# Side-chain changes in a minibinder against a TlpA family reductase

A binder on an exposed protein surface must bury nonpolar groups while compensating for the water it strips from polar ones. This problem arose at a site of mixed chemistry, formed by helices, strands and loops, on the TlpA family protein disulfide reductase of *Cutibacterium acnes*.

Target sequence: KGGGPMPDHGLQCLGEGPTVSMSRATSRGVTVVTIWASWCRPCRSEAPLIANAYRRYHDRVHFLGIDYAESDASEAISFAGDAGLTFPHLQDPDSTIQGAWQISGVPVTFIVRDGTIVTRHSGQWRSQRELDSAIDKVIKRTP

Starting binder, a 64-residue miniprotein with three helices: SSYKELAEKLKGKSKEEKAEIVEEYFKENGIELKLEDEDQRAVLEASVAMFENMGEFFDWLEEQ

This is the structural model for those sequences.
Amino acid sequence: KGGGPMPDHGLQCLGEGPTVSMSRATSRGVTVVTIWASWCRPCRSEAPLIANAYRRYHDRVHFLGIDYAESDASEAISFAGDAGLTFPHLQDPDSTIQGAWQISGVPVTFIVRDGTIVTRHSGQWRSQRELDSAIDKVIKRTP
Amino acid sequence: SSYKELAEKLKGKSKEEKAEIVEEYFKENGIELKLEDEDQRAVLEASVAMFENMGEFFDWLEEQ
Repeated sequence: KGGGPMPDHGLQCLGEGPTVSMSRATSRGVTVVTIWASWCRPCRSEAPLIANAYRRYHDRVHFLGIDYAESDASEAISFAGDAGLTFPHLQDPDSTIQGAWQISGVPVTFIVRDGTIVTRHSGQWRSQRELDSAIDKVIKRTP
Repeated sequence: SSYKELAEKLKGKSKEEKAEIVEEYFKENGIELKLEDEDQRAVLEASVAMFENMGEFFDWLEEQ
């Protein structure tokens, strides 16, 4: 269960690029934020579920990835492409979100609605139904 | 930034040209994906989509 605003934290685009304000990027609509790393086996295991959810929900839900605690952007990009995670990704190679977001490891999924964290899921999703149900609950909730 | 330059380079290009541009970008960064391999081609094509979606995302952010 989440709660509270998405913190205003700046993260650079994966593969070098401008810094994106997380509060701004998640301020409108529903956003699934998936925090992962290519070296993370549970992240690799759940990636097909995330890719399937993106294909199903992308017209109603924004998806945003964060490559966490990984300095090799090329390896991360190759993994994301191979897994079909074709939505935008940011990077946090120095783990700057660890304390501020209370991240104890990856994977972590936040579902953010209009800037407010509604769902926080730590650990891999166990099934497509579990992930899809979590997204559906946020979409169907009246503000 | 290097991502913004890549996204701009992809604009107006054919599907084949886009794949070649991203293939070269990966090669410059130590990632070898070969277009003649069906599975590797699929990864390369997904990567093109990823870079294009990143460009659209930045355009959207600038409008916010």

All structures and binding outcomes were computed, the outcomes from predicted interface scores, and none was measured. Each trial altered the best design so far, called the template, and was compared with it. Changes always refer to the binder, and their effects could not be separated when several were made together.

## Trial 1

The changes were K4E, E23A, I31K and A46G. Binder Lys4 and Glu23 had no stable contacts, the loop residue Ile31 lay against target Ser74 and Ser78, and Ala46 met target Gly81.

The variant was superior by the score and became the template. Lys31 retained Ser78 and formed a salt bridge with target Glu75, while Glu4 and Gly46 only grazed the target and Ala23 stayed clear. Lysine plausibly suited this polar edge by offering both a hydrocarbon stem and a complementary charge.

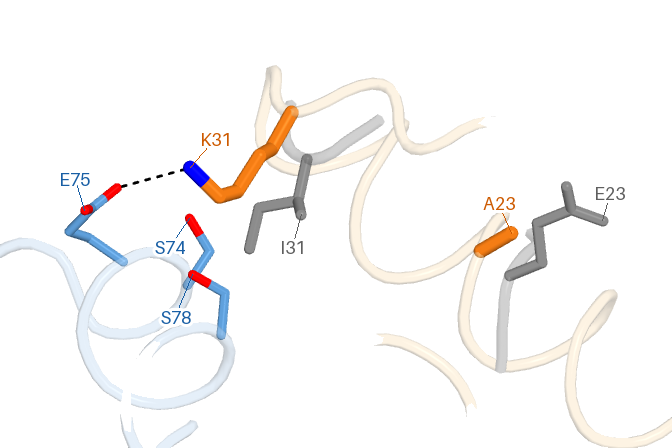
I31K and E23A, with old side chains gray, new ones orange, and target Ser74, Glu75 and Ser78 blue. Only one of the repeated predictions is pictured each time, with dashes for its possible hydrogen bonds; the text counts only contacts that most of the models share.

## Trial 2

S2T, V43I and A49E came next. Binder Ser2 had hydrogen-bonded to the backbone of target Gly15 and Glu16. In the third helix, Val43 touched target Ser78 and Asp82, and Ala49 touched target Thr86.

By the score this design was superior, and all three changes were kept. Thr2 lost its hydrogen bonds, Ile43 kept the same partners, and Glu49 gained a hydrogen bond to Thr86. That bond, or fuller packing by isoleucine, may have outweighed the loss.

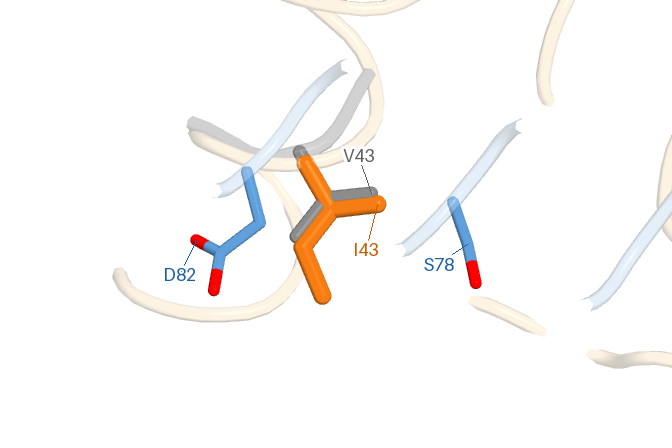
V43I beside target Ser78 and Asp82.

## Trial 3

This trial combined F26H, S47A and E62R. Phe26, in the binder's second helix, covered target Ser74, Ile77 and Ser78. Binder Ser47 brushed the same target helix, and Glu62 brushed target Arg24.

The result was far inferior by the score. His26 hydrogen-bonded to Ser78 but gave up the packing, Ala47 remained marginal, and Arg62 had no lasting partner. One polar bond was probably poor compensation for uncovering Ile77.

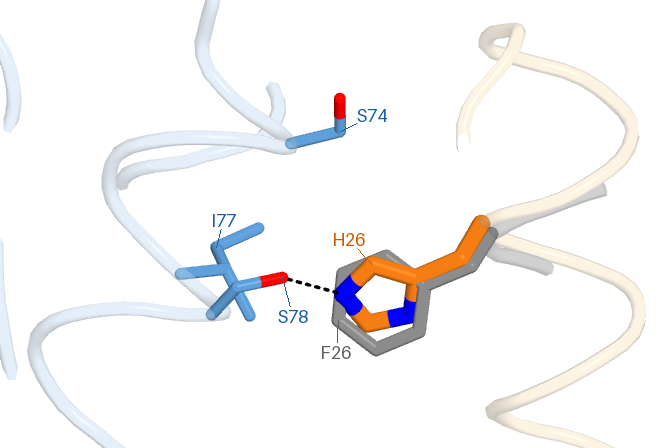
F26H with target Ser74, Ile77 and Ser78.

## Trial 4

Y25F, I43H and M50W were introduced together. Binder Tyr25 had rested on target Ile77, Ile43 on target Ser78 and Asp82, and Met50, in the third helix, on target Ile77, Thr86 and His89.

The variant proved far inferior by the score, and no reliable complex was predicted. A rigid indole may have been too large for the space methionine occupied, although there were no dependable contacts to confirm this.

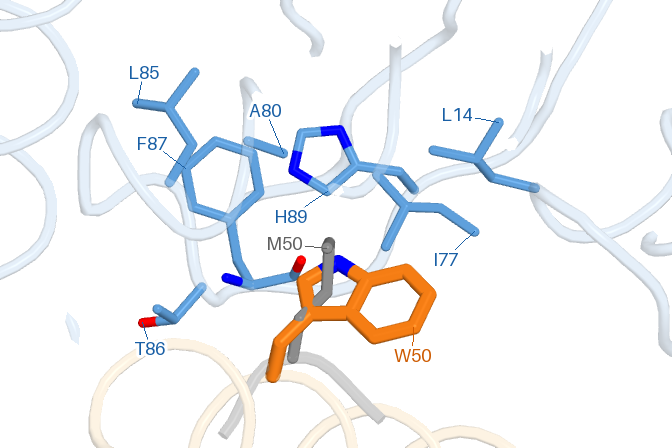
M50W among target residues including Ile77, Ala80, Thr86 and His89.

## Trial 5

F26N, M50K and W60L replaced the two binder residues, Phe26 and Met50, that shared target Ile77, together with Trp60, which skimmed target Ala25 and His62.

The score placed this design far below the template, and its binding position was uncertain. An amide and a charged amine would be expected to make poor neighbours for a hydrocarbon side chain such as Ile77.

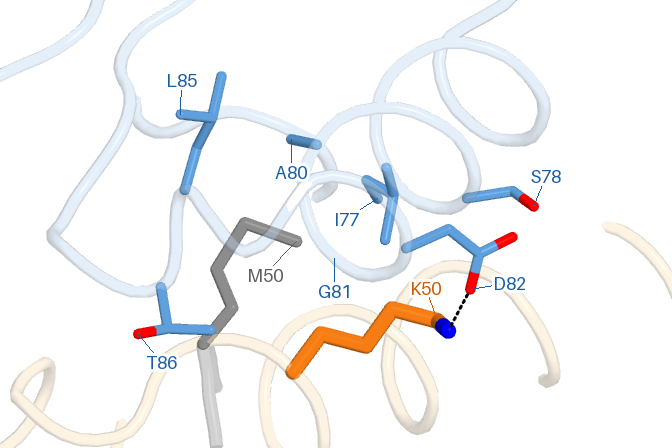
M50K near target Ile77, Ala80, Gly81 and Thr86.

## Trial 6

The changes were F26I, K31R and N53S. Binder Phe26 and Lys31 both met target Ser74 and Ser78, with Phe26 also covering Ile77 and Lys31 pairing with Glu75. Binder Asn53 hydrogen-bonded to target Tyr54 and the Thr86 backbone.

This combination was markedly inferior by the score. Ile26 reached only Ile77, and Arg31 kept the salt bridge but lost Ser74. Ser53 held the backbone bond and touched target Phe87, but lost Tyr54. Binder Glu49 also lost its bond to Thr86. The shorter residues at 26 and 53 apparently spanned too little surface.

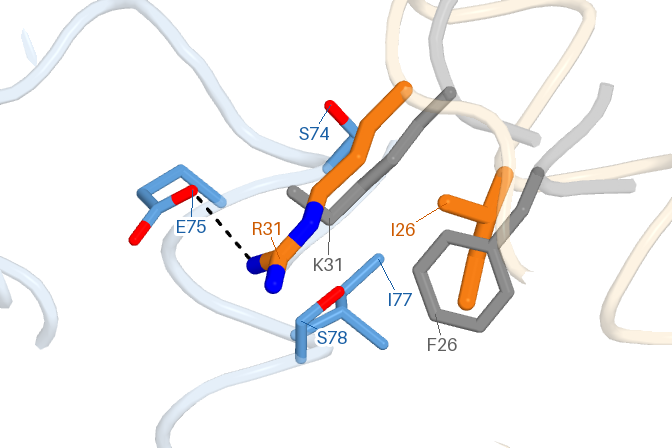
F26I and K31R facing target Ser74, Glu75, Ile77 and Ser78.

## Trial 7

I43T, M50R and F57Y all lay in the third helix. Binder Ile43 had met target Ser78 and Asp82, Met50 target Ile77, Thr86 and His89, and Phe57 target Val20, Ala25, Leu64 and Pro88.

The design was far inferior by the score. Thr43 added a hydrogen bond to Asp82, Arg50 kept methionine's partners, and Tyr57 bonded to the Ala25 backbone while leaving Val20. The cost of burying polar groups, especially the arginine charge, may have exceeded the value of the new bonds.

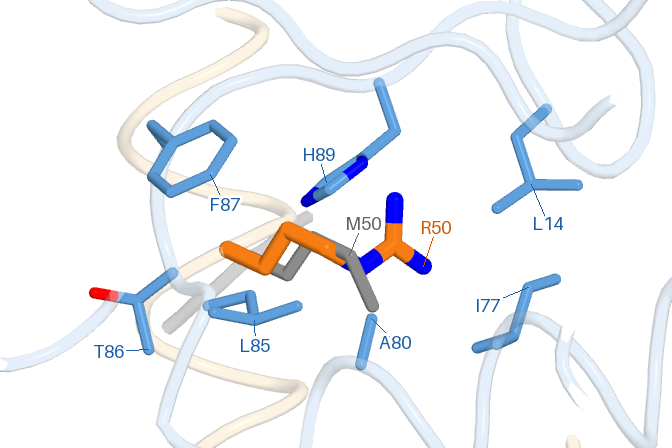
M50R among target residues including Ile77, Thr86 and His89.

## Trial 8

M50I, F51W, F57H and L61F altered the binder's hydrophobic face. Met50 and Phe51 had shared target Ile77, while Phe57 and Leu61 shared target Val20 and Ala25.

The score rated the variant inferior. Trp51 held Ile77, but Ile50 exchanged it for target Ala80, and His57 only grazed target Pro88. Phe61 took up target Cys13, Pro18 and Val20, all of which binder Phe58 lost. Phe61 thus seemed to replace existing packing while coverage at 57 diminished.

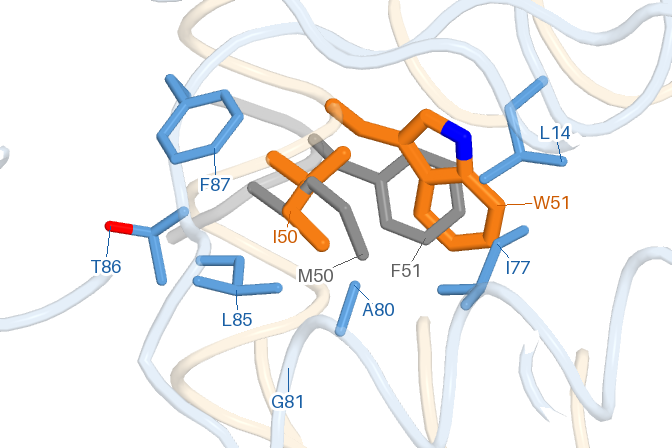
M50I and F51W near target Ile77, Ala80 and Thr86.

## Trial 9

M54Q was made alone, at a third-helix residue that contacted target Cys13, Pro88 and His89.

The single change was inferior by the score. Gln54 retained only Cys13. Since glutamine approaches methionine in length, the loss probably reflected a polar amide replacing a thioether suited to packing against rings.

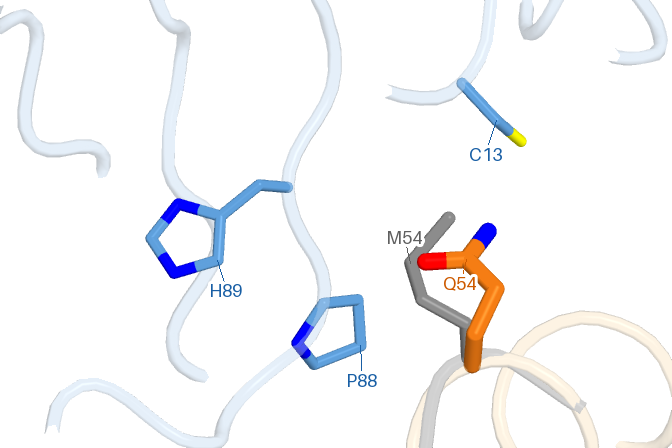
M54Q with target Cys13, Pro88 and His89.

## Trial 10

This variant carried K31R, F51L, F58Q and Q64I. Binder Lys31 had paired with target Glu75, Phe51 touched target Ile77, Phe58 covered target Cys13, Pro18 and Val20, and Gln64 hydrogen-bonded to target Arg28.

It was greatly inferior by the score and yielded no trustworthy pose. Removing two aromatic rings may have cost too much nonpolar surface, though arginine at 31 had also appeared in an earlier inferior design.

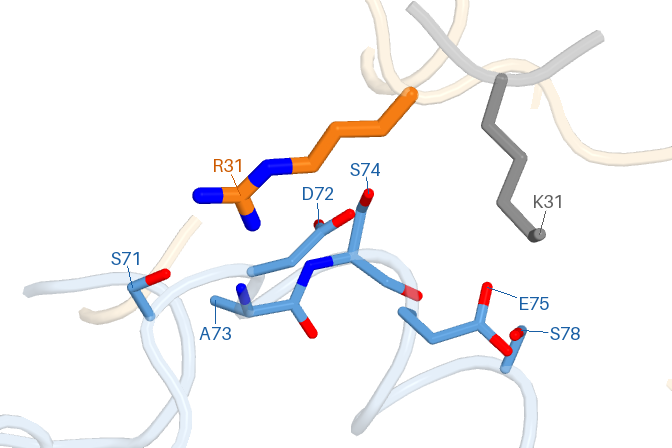
K31R, with the variant laid onto the earlier design's pose, near target Ser74, Glu75 and Ser78.

## Trial 11

F26T, I43Y and E49H were tested together. Binder Phe26 and Ile43 had lain along the target helix bearing Ser78, and Glu49 hydrogen-bonded to target Thr86.

The outcome was far inferior by the score, with the binder's placement unresolved. Threonine may have covered too little of that helix, and tyrosine may have crowded it.

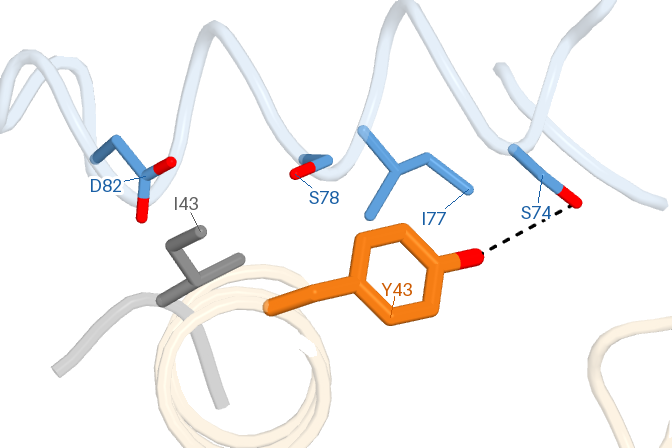
I43Y near target Ser74, Ile77, Ser78 and Asp82.

## Trial 12

Y3V shortened a residue in the binder's first helix that had rested on target Cys13.

This change was superior by the score and entered the template. Val3 lay against target Gly15 and Glu16 and formed a backbone-to-backbone hydrogen bond with Glu16. The smaller side chain probably let the two main chains approach each other.

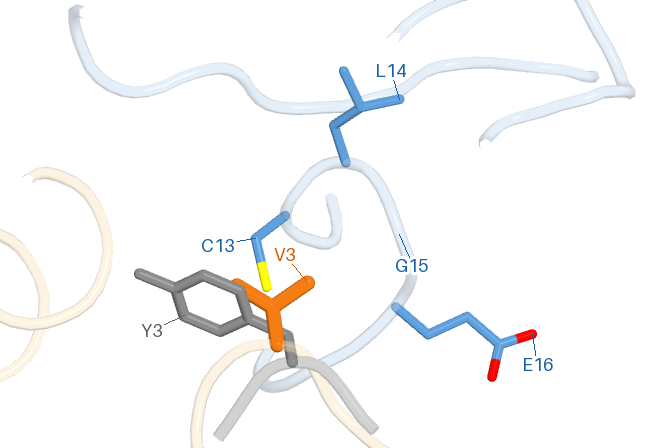
Y3V beside target Cys13, Leu14, Gly15 and Glu16.

## Trial 13

The changes were E4F, F26T, I43P and M50L. Binder Glu4 had touched target Pro18, Phe26 and Ile43 shared target Ser78, and Met50 reached target Ile77, Ala80, Thr86 and His89.

By the score the variant was far inferior. Phe4 and Thr26 made no persistent contacts, Pro43 kept only target Asp82, and Leu50 lost Ala80 and His89. The salt bridge from binder Lys31 also disappeared. Leucine seemingly lacked methionine's reach, and proline may have disturbed the helix.

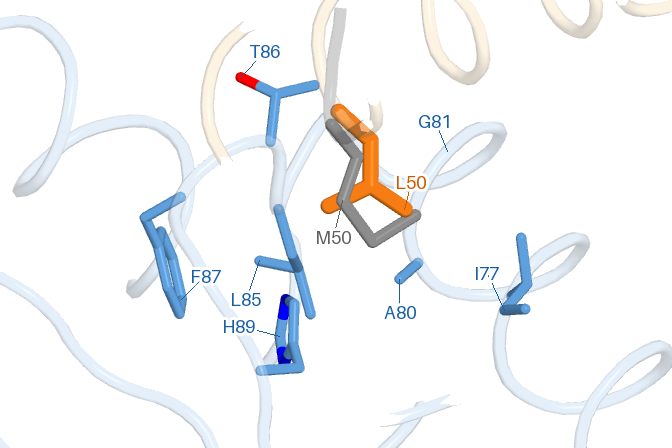
M50L among target residues including Ile77, Ala80, Thr86 and His89.

## Trial 14

L6F, K34N, A42K and F58Y were combined. Binder Leu6, Lys34 and Ala42 had no regular partners, whereas Phe58 lay on target Cys13 and Pro18.

The design was superior by the score and replaced the template. Lys42, in the third helix, hydrogen-bonded to the backbone of target Asp82. Tyr58 preserved the ring contacts, while Phe6 and Asn34 stayed off the interface. Lysine's reach offered a plausible explanation, although contacts also shifted elsewhere.

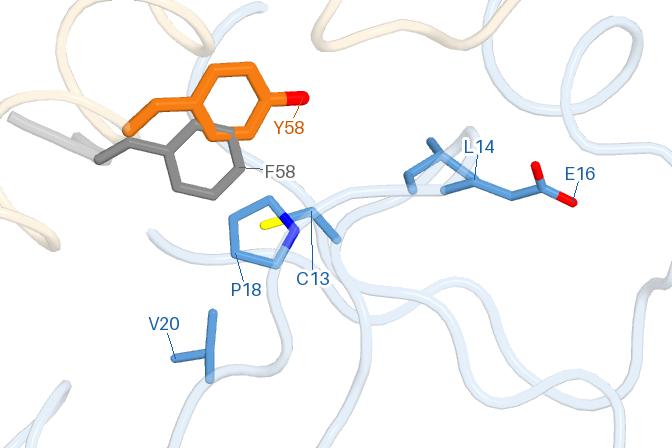
F58Y near target Cys13, Pro18 and Val20.

## Trial 15

This trial made E4K, K31F, E49A and W60Y. Binder Glu4 had touched target Gly17, Lys31 paired with target Glu75, Glu49 bonded to target Thr86, and Trp60 grazed target Arg24 and Ala25.

The score judged the variant far inferior. Lys4 met target Pro18 and Tyr60 remained peripheral. Phe31 touched only target Ser78, and Ala49 touched Thr86 without bonding. Losing both the salt bridge and the hydrogen bond was the likely cost.

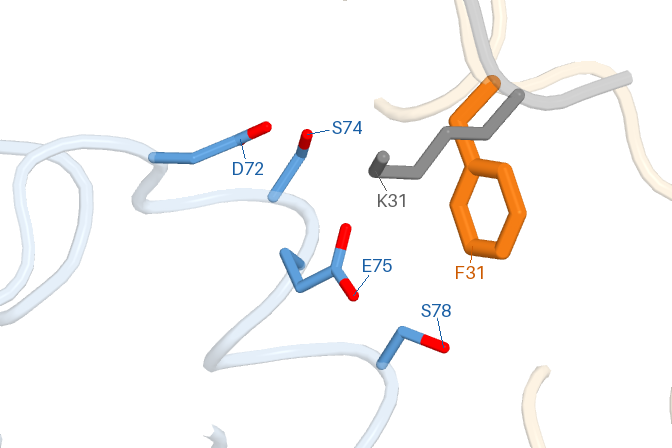
K31F near target Ser74, Glu75 and Ser78.

## Trial 16

V3N, E4M, E49H and Y58F followed. Binder Val3 had a main-chain bond to target Gly15, Glu4 touched target Gly17, Glu49 bonded to target Thr86, and Tyr58 covered target Cys13 and Pro18.

This design was also far inferior by the score. Asn3 and Met4 only skimmed the target loop, and His49 met Thr86 without a hydrogen bond. Phe58 kept its partners and added target Val20, so the losses at 3, 4 and 49 seemed likelier causes.

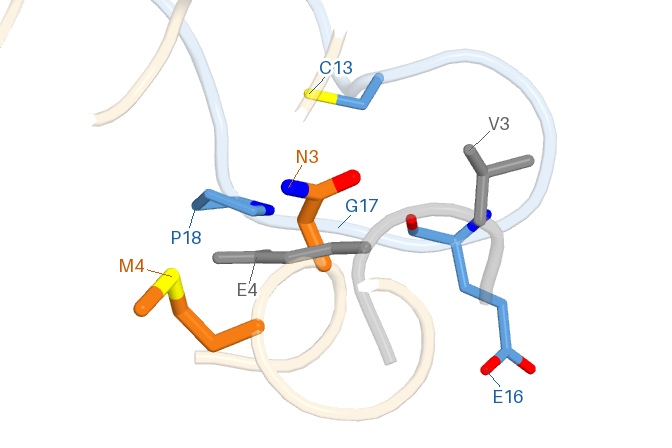
V3N and E4M, with the old binder laid onto the new pose, beside target Cys13, Glu16, Gly17 and Pro18.

## Trial 17

N29L altered a second-helix residue that lay against target Ser74.

The variant was inferior by the score. Leu29 still touched Ser74, while binder Tyr25 lost that contact and other small gains and losses appeared. An amide may suit a serine neighbour better, but the contacts gave no clear explanation.

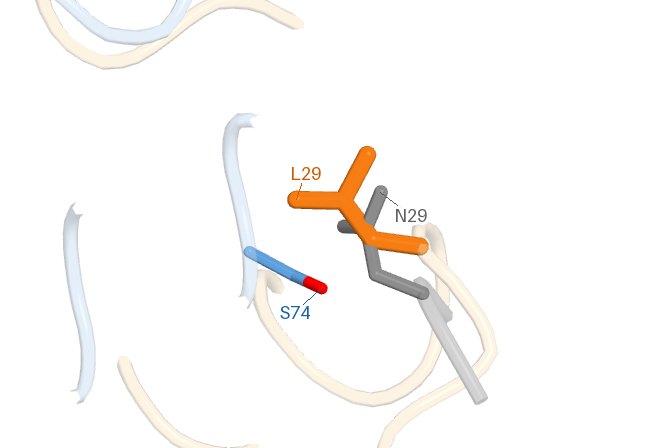
N29L beside target Ser74.

## Trial 18

S47A removed a hydroxyl from a third-helix residue in slight contact with target Ile77 and Gly81.

The score was essentially unchanged, and the template was retained. Ala47 made the same light contacts, while gains at binder Val3 accompanied loss of the Lys31 salt bridge. The hydroxyl appeared dispensable, which also made S47A an unlikely cause of the decline in trial 3.

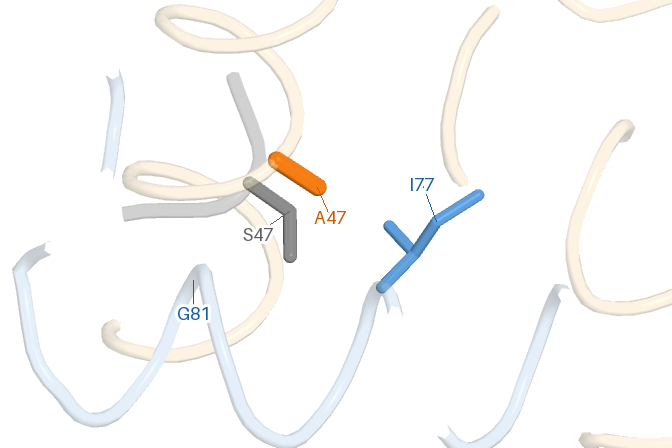
S47A beside target Ile77 and Gly81.

## The resulting design and the preferences of the site

The best design came from trial 14 and carried the changes of trials 1, 2, 12 and 14. It was far superior to the start by the score, with a confidently predicted interface.

Final sequence: STVEEFAEKLKGKSKEEKAEIVAEYFKENGKELNLEDEDQRKILEGSVEMFENMGEFYDWLEEQ

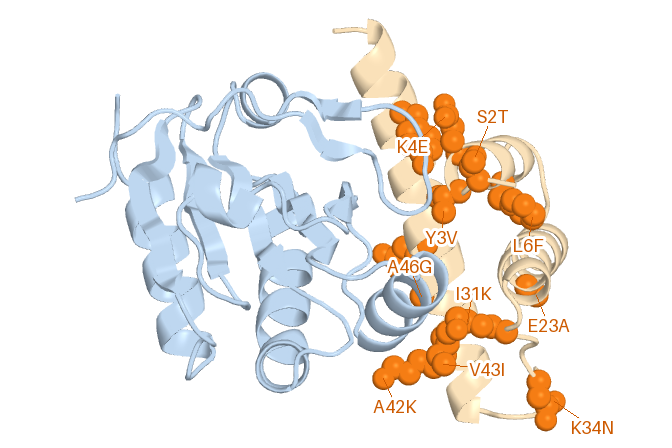
The whole final complex, with the target pale blue, the binder pale orange and side chains differing from the start as orange spheres.

The predictions favored a nonpolar centre. Binder Phe26 and Met50, alongside Tyr25, covered target Ile77, while Met54, Phe57, Tyr58 and Leu61 covered the patch formed by target Cys13, Pro18, Val20 and Pro88. Every replacement of Phe26, Met50 or Phe57 occurred in an inferior design, though always with other changes. Only at Met54 was the preference for a nonpolar side chain isolated.

Around this centre, the predictions favored polar side chains with specific partners: Lys31 for target Glu75, Lys42 for the Asp82 backbone, Glu49 and Asn53 for Thr86, and Asn29 beside Ser74. They also favored compact aliphatic residues at binder positions 3 and 43, with valine allowing a main-chain bond to the target loop at Gly15 and Glu16. Position 47 accepted serine or alanine. The predictions argued against burying charge at 50, shrinking the ring at 26, making 54 or 57 more polar, and replacing the polar rim with hydrocarbon.